The target is an SRPBCC family protein from Streptomycetaceae: MTSSRHTLTRSVVLPAAPADVWSAIGDFHGLGDWHPYVPPSTTDAEDDGIRVFTVEGKVVAREKLLAPVLGVEDHAAYTYTVLDPMLPIADYVATLAVRPHAEGSEVVWSARYESTEEAAAQVEAVFGDGTYGTGLAALQAKFG

The starting binder was a 112-residue nanobody: EVQLVESGGGLVQAGGSLRLSCVASGIEILYVSMAWYRQPPGNERDWVATINYKLIVYADSVKGRFTVSRDNAKNTLYLQMNSLEPEDTATYYCWDGRNKIWGQGTLVTVSS

Modelled complex:
Amino acid sequence: MTSSRHTLTRSVVLPAAPADVWSAIGDFHGLGDWHPYVPPSTTDAEDDGIRVFTVEGKVVAREKLLAPVLGVEDHAAYTYTVLDPMLPIADYVATLAVRPHAEGSEVVWSARYESTEEAAAQVEAVFGDGTYGTGLAALQAKFG
Amino acid sequence: EVQLVESGGGLVQAGGSLRLSCVASGIEILYVSMAWYRQPPGNERDWVATINYKLIVYADSVKGRFTVSRDNAKNTLYLQMNSLEPEDTATYYCWDGRNKIWGQGTLVTVSS
């Protein structure tokens, strides 16, 4: 089985200023506040850069904030990794970013990771369409 | 110990339907990413569908024909397969994404 590097990207253009969009999505620990399919999270007791997602008191996911790419004016982003992923992948690094667009803002949610070619199809469906796509659609409904 | 047991496979004519079950023990399926895979004879295992919390996603080849559901009280994952085609012939496997555990599989044969 040959593993190789893959990328995925989803984006949306919103009719709102980048700062307003970032105010809604820029809190690493607040993903569940705006994403309709992500459960609520808490901050890890020993590492405040880890968000811990729970369903009925059970941990279902943990993600760690990496060195953030802080915003300058109308650009902002954060980058994170998935700890103990429940997909057959390695070295998953994702970025949620907002930047200016002629019609308002563009939100870009992207990732790079290592996997087999077969697993990459699952990642595109689960993370790309399932997580990133639905989250970005929710922002479009909120701001549009 | 985590165990996944698939059932419901069999011989069906093209255009027909089958419902597969995957009974889990040692985990609670609501809290893990669960998936269906299939392995056609002589070929590699292909991803079919994933359910993770509220998210259900499907491979392009099965969208509109296959439906995943679960019964949390019975700790059972289902795959409803409609409009079956000979290309759907495969051994179908249930997968637990947390522990990386496979079931033994259930054979589906679709005849023309």

The site combined a target helix (E118, Q122, A125, V126), strand residues V55, K58 and V60, and loops carrying Y37, P39 and P85 through P88. The nanobody's CDR1 reached the strands, its CDR2 and framework met the helix, and its CDR3 lay against the loop around target M86. Numbering is sequential along each chain, not an antibody scheme.

Every structure and binding outcome here was computed, not measured. Each round modified the parent, meaning the best design so far, and only improvements were carried forward.

## Round 1: S33L

S33, in CDR1, rested against target M86. With S33L in place, the binder was predicted to outbind the starting design, and it became the parent. Leucine reached both M86 and L87 on the target, probably giving that greasy pair a better partner than a small polar serine.

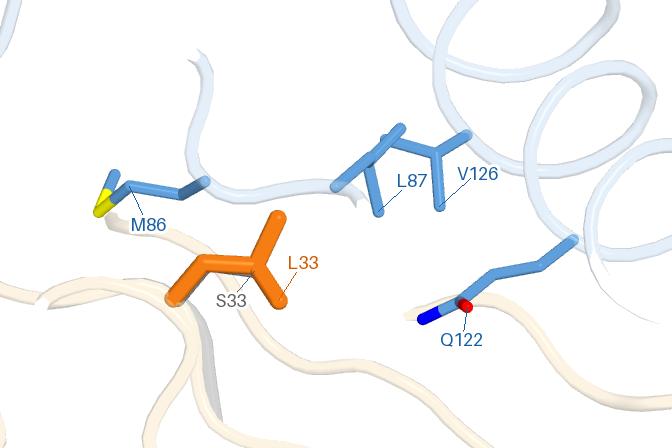
S33L by target M86 and L87, with the old side chain gray, the new one orange and target residues blue. In every panel, a dashed line is a polar contact in that particular model; a bond that most other predictions lack is treated as absent in the text.

## Round 2: L30Y+G97K

L30 in CDR1 touched target V55, while G97 in CDR3 grazed target M86. This variant was predicted to bind far worse. It had no reliable pose, so neither change could be singled out.

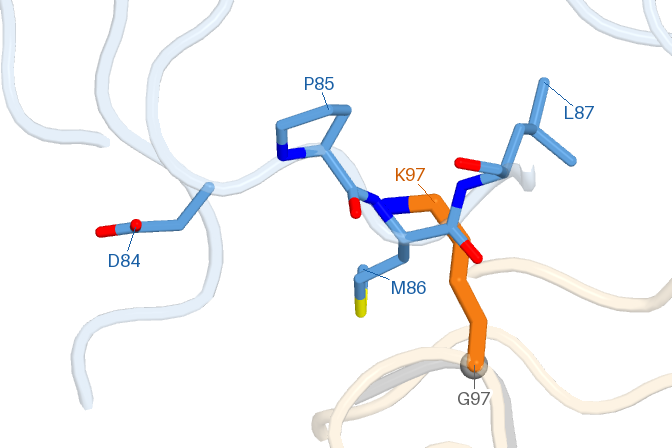
G97K laid onto the parent's pose, near target P85, M86 and L87.

## Round 3: L33R

The parent's L33 sat against target M86 and L87. Where L33R was made, predicted affinity slipped. Arginine kept both contacts, reached target V126 and hydrogen-bonded to the target's P85 backbone, but binder K100 lost its own bond there. Placing a charge among hydrophobic residues may have cost more than it returned.

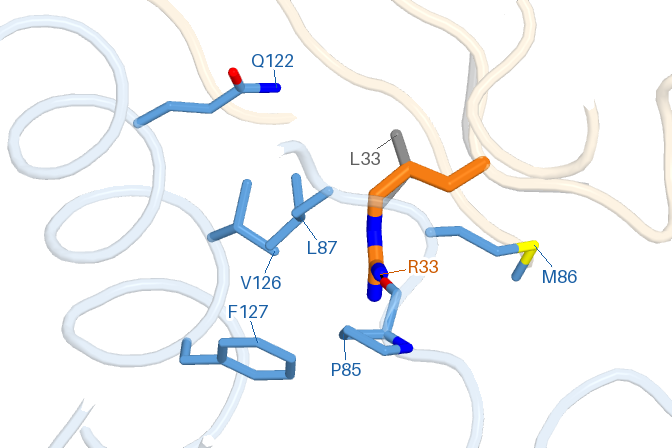
L33R among target P85, M86, L87 and V126.

## Round 4: T50L+W95E

T50 in CDR2 hydrogen-bonded to target Q122 and touched V126; W95 in CDR3 brushed the target's M86 loop. In terms of predicted binding, T50L+W95E was a large step backward. Leucine could not make the hydrogen bond, glutamate found no steady partner, and binder E28 lost its salt bridge to target K58. Either change could have been responsible.

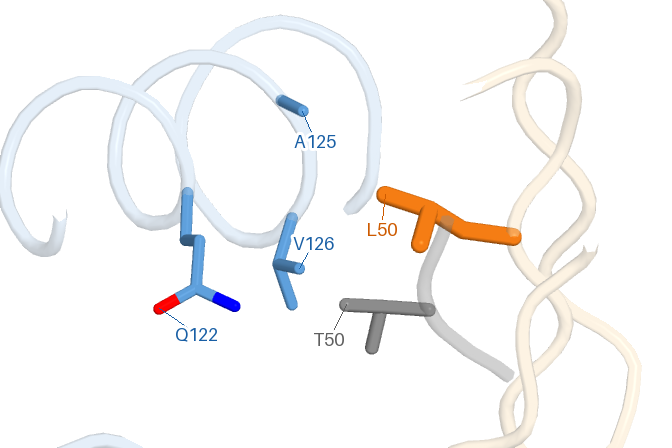
T50L beside target Q122, A125 and V126.

## Round 5: R98S

R98 in CDR3 hydrogen-bonded to the target's V60 backbone and leaned on M86. With R98S in place, the modelled binder underperformed the parent. Serine only skimmed target M86, and was probably too short to span the two contacts.

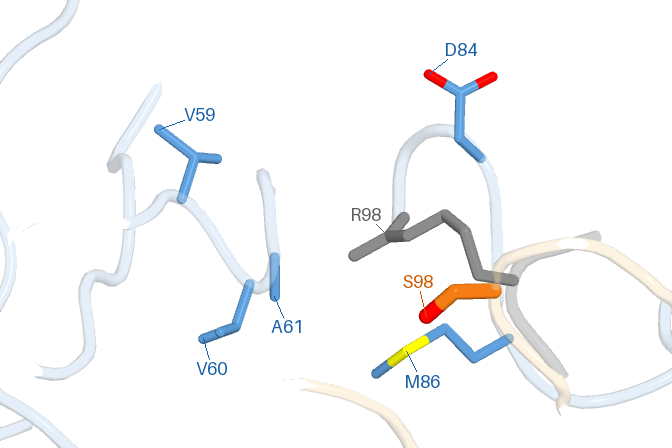
R98S near target V59, V60 and M86.

## Round 6: L33S+V57L

Binder L33 contacted target M86 and L87, and V57 in CDR2 lay against target A125 and V126. The prediction for this pair was much weaker binding. No dependable pose emerged to explain it, though L33S undid the gain from round 1.

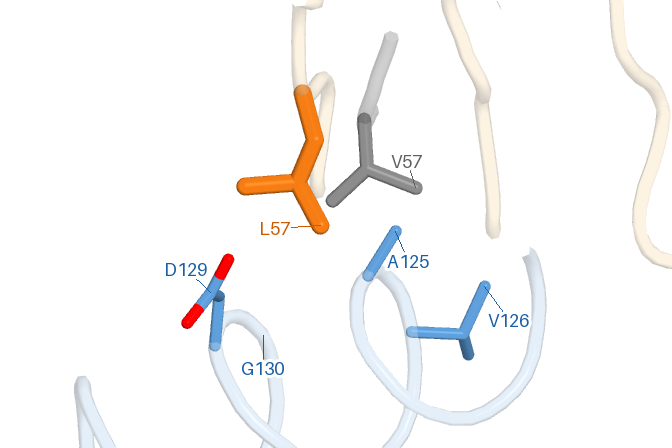
V57L near target A125, V126 and G130.

## Round 7: N52D+L55N

In CDR2, N52 grazed target M86, while L55 touched target V126 and G130. Where N52D+L55N was made, predicted affinity climbed, and both changes joined the parent.

D52 still made only glancing contact. N55 stayed against target G130 and added a hydrogen bond to the V126 backbone, while binder K100 gained one to the backbone of target M86. An amide can satisfy an exposed backbone group as leucine cannot, which may explain the gain, but the two changes were not tested separately.

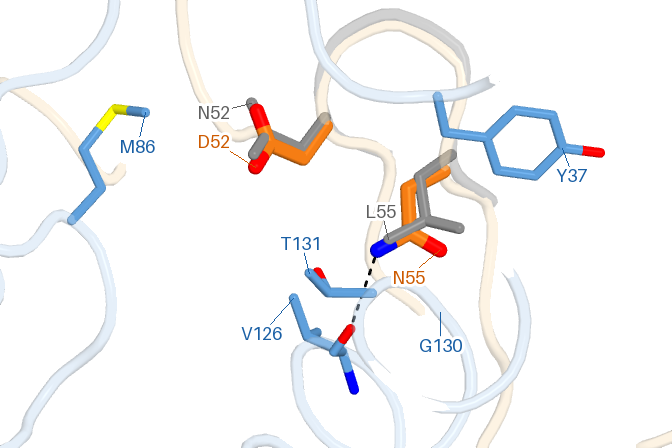
N52D+L55N with target Y37, M86, V126 and G130.

## Round 8: N55G+G97R

Binder N55 held the backbone of target V126, and binder G97 lay at the edge of target M86. For predicted binding, N55G+G97R was a major setback, with no trustworthy pose. Glycine removed the amide, and a long cationic side chain at 97 may have fitted poorly, but their effects could not be separated.

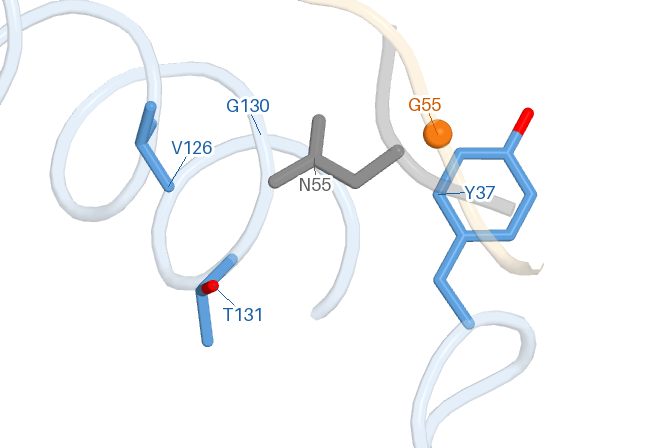
N55G laid onto the parent's pose, near target Y37, V126 and G130.

## Round 9: Y53M

Y53 in CDR2 nestled against target Y37, P39 and V55. With Y53M in place, the binder was predicted to fall far behind the parent. Its pose was uncertain; perhaps a flexible methionine could not replace a flat ring against this surface.

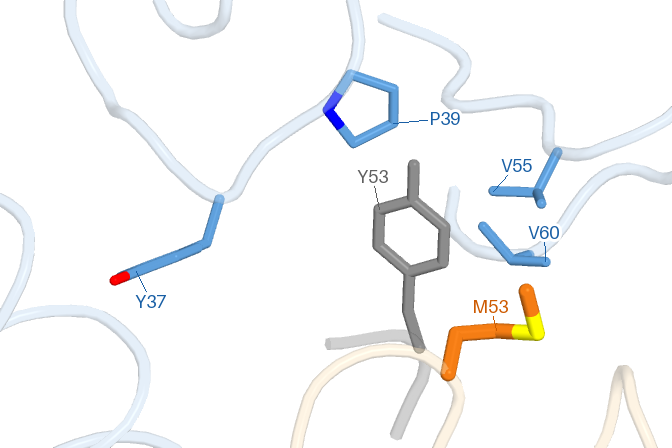
Y53M near target Y37, P39 and V55.

## Round 10: Y31R

Y31 in CDR1 covered target V55, E56, K58 and V60 and hydrogen-bonded to E56. The Y31R variant was computed to bind far worse. The pose shifted, with arginine bonding to the target's V59 backbone and binder W47 losing target A121 and Q122. The tyrosine's broad contact apparently helped position the whole nanobody.

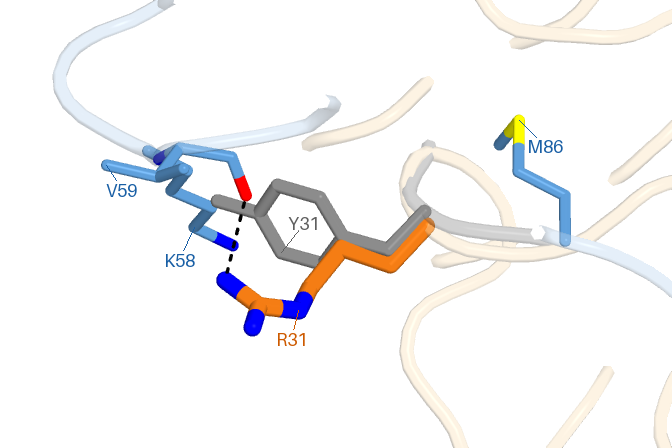
Y31R near target K58, V59 and M86, with the old binder laid onto the new pose.

## Round 11: E28D+R98L

E28 in CDR1 formed a salt bridge with target K58, and binder R98 linked the target's V60 backbone and M86. Where E28D+R98L was made, predicted affinity dropped sharply. The shorter aspartate had no stable contact, and leucine kept target M86 but lost the hydrogen bond. Either missing polar link could have mattered.

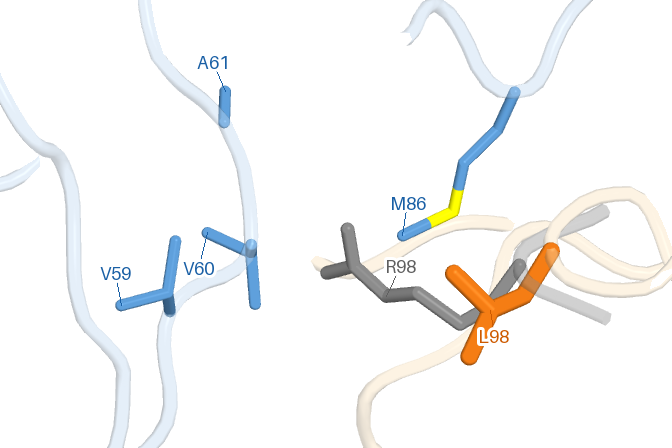
R98L beside target V60 and M86.

## Round 12: V57I

Binder V57 sat on target A125 and V126. In terms of modelled binding, V57I was a big step backward. Isoleucine kept only A125, and binder N55 and K100 lost their bonds to the backbones of target V126 and M86. One extra methyl group may have been too much for a close fit against the helix.

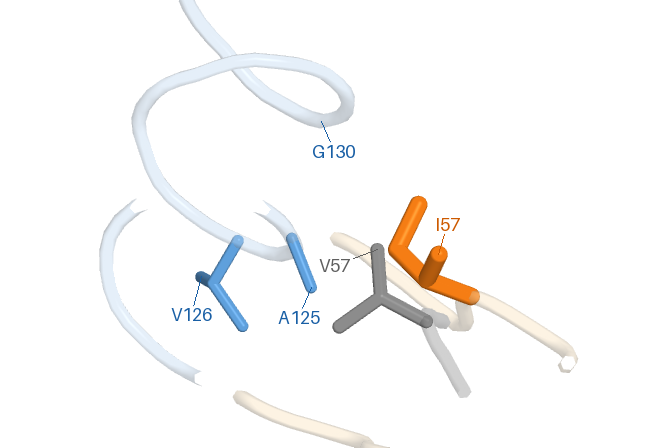
V57I by target A125, V126 and G130.

## Round 13: T50S

Binder T50 hydrogen-bonded to target Q122 and touched V126. With T50S in place, the binder was predicted to outbind the parent, and replaced it. Serine kept the hydrogen bond, binder L33 now reached target V126, and framework R45 gained a salt bridge to target E118. Dropping a methyl while keeping the hydroxyl probably let the nanobody settle better against the helix.

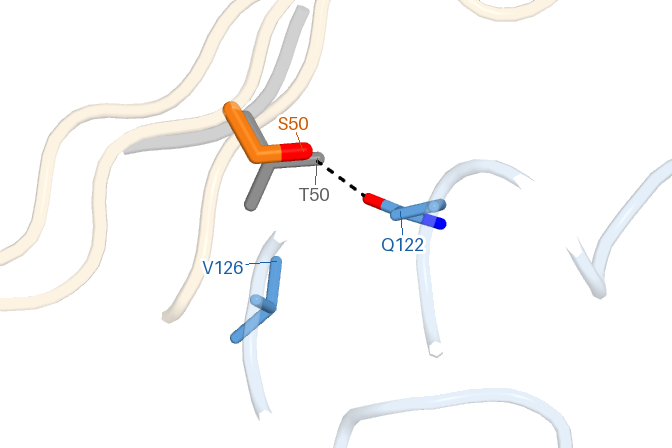
T50S beside target Q122 and V126.

## Round 14: S50R

The parent's S50 hydrogen-bonded to target Q122. The prediction for S50R was far weaker binding. No convincing pose was found, consistent with too little room for arginine here.

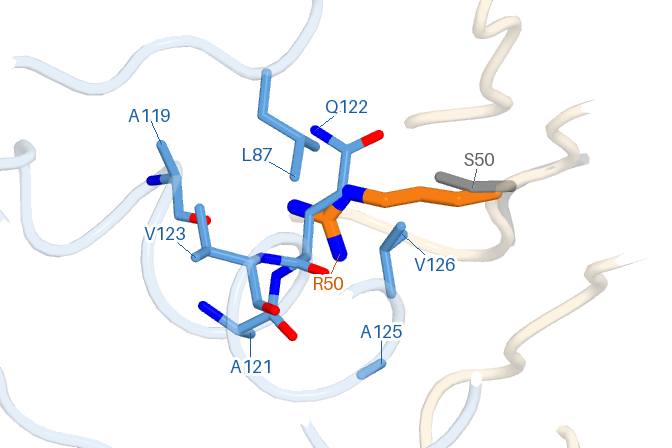
S50R laid onto the parent's pose, near target L87, Q122 and V126.

## Round 15: L33Y

Binder L33 now touched target M86, L87 and V126. Where L33Y was made, expected affinity fell steeply. Tyrosine kept all three and added a hydrogen bond to target Q122, but binder R45 lost target E118 and binder W47 lost target A121. The larger ring may have nudged the framework away from the helix.

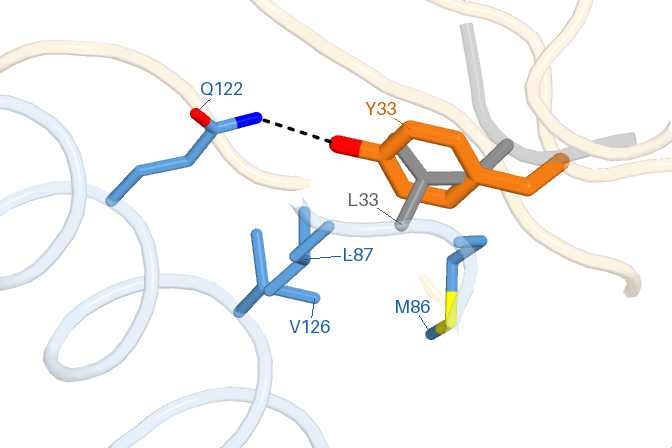
L33Y among target M86, L87, Q122 and V126.

## Round 16: L33S

L33S restored the starting serine where leucine had bridged target M86, L87 and V126. For predicted binding, this was a large loss. Serine reached only M86, and the binder's R45 salt bridge disappeared. That supported a space-filling role for leucine, and suggested that L33S alone could have accounted for round 6.

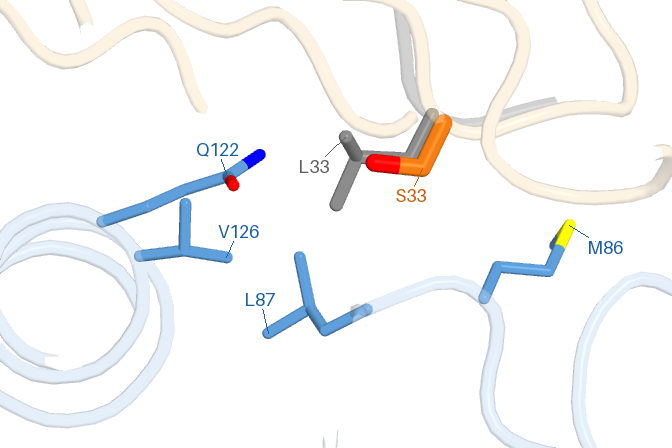
L33S near target M86, L87 and V126.

## Round 17: K100E

K100 in CDR3 hydrogen-bonded to the backbone of target P85 and M86. With K100E in place, the binder was predicted to trail the parent badly. Glutamate touched target P88 but made neither bond, and the binder's R45 salt bridge went too. The likely reason is that lysine can donate hydrogen bonds to backbone carbonyls, whereas a carboxylate cannot.

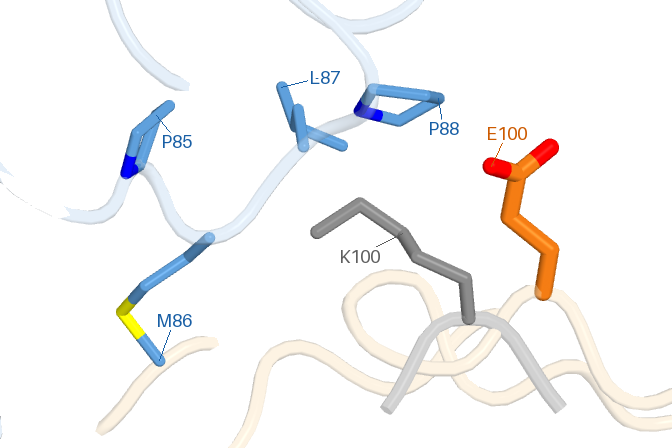
K100E beside target P85, M86 and P88.

## Round 18: L33D

Binder L33 lay among target M86, L87 and V126. The L33D variant was predicted to bind far worse. It gave no reliable pose, plausibly because a short, charged side chain is costly to bury in a hydrophobic patch.

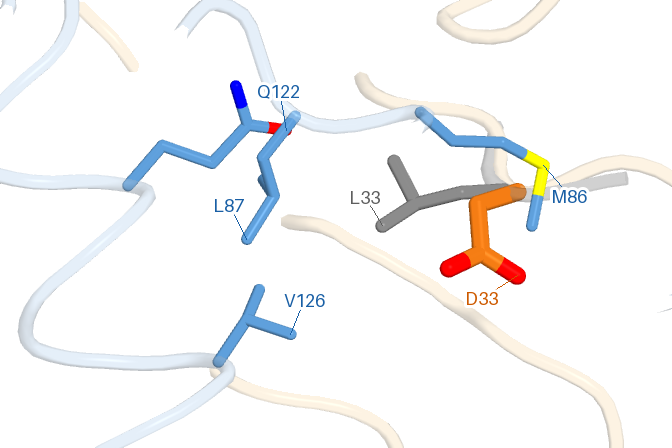
L33D laid onto the parent's pose, near target M86, L87 and V126.

## What this target wants

The best design came from round 13, carried S33L+T50S+N52D+L55N, and was predicted to bind far better than the start, with a confidently modelled interface.

Its sequence: EVQLVESGGGLVQAGGSLRLSCVASGIEILYVLMAWYRQPPGNERDWVASIDYKNIVYADSVKGRFTVSRDNAKNTLYLQMNSLEPEDTATYYCWDGRNKIWGQGTLVTVSS

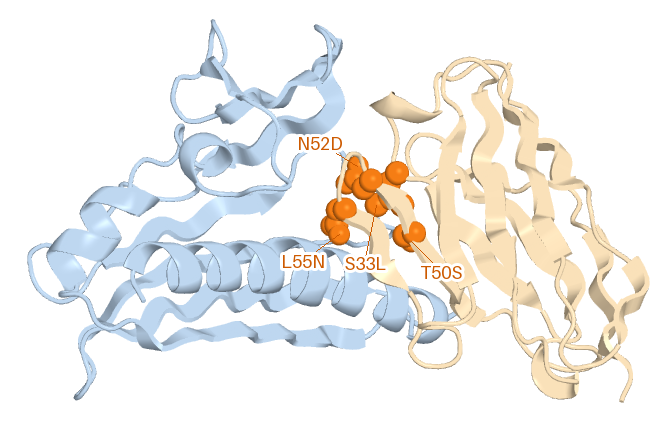
The final complex, with the target pale blue, the binder pale orange and side chains that differ from the start as orange spheres.

The predictions favor a medium-sized hydrophobic residue at binder position 33, facing target M86, L87 and V126: leucine beat serine, tyrosine, arginine and aspartate. Against the helix they favor compact side chains, with a small hydroxyl at 50 for target Q122 and valine at 57. They also favor keeping the binder's aromatic Y31 and Y53 on the surface around target V55.

Around that core, the models prefer hydrogen-bond donors that can reach the target's backbone, notably binder K100 and probably R98. The binder's D52 and N55 were favored as a pair, and its E28 and R45 supplied salt bridges to target K58 and E118, though neither bridge was tested alone.

The predictions argue against charge at binder position 33, extra bulk at 50 or 57, an acid at 100 and, less certainly, long cationic residues at 97. They also suggest judging a change by the whole interface, since several variants gained a hydrogen bond locally while losing contacts elsewhere.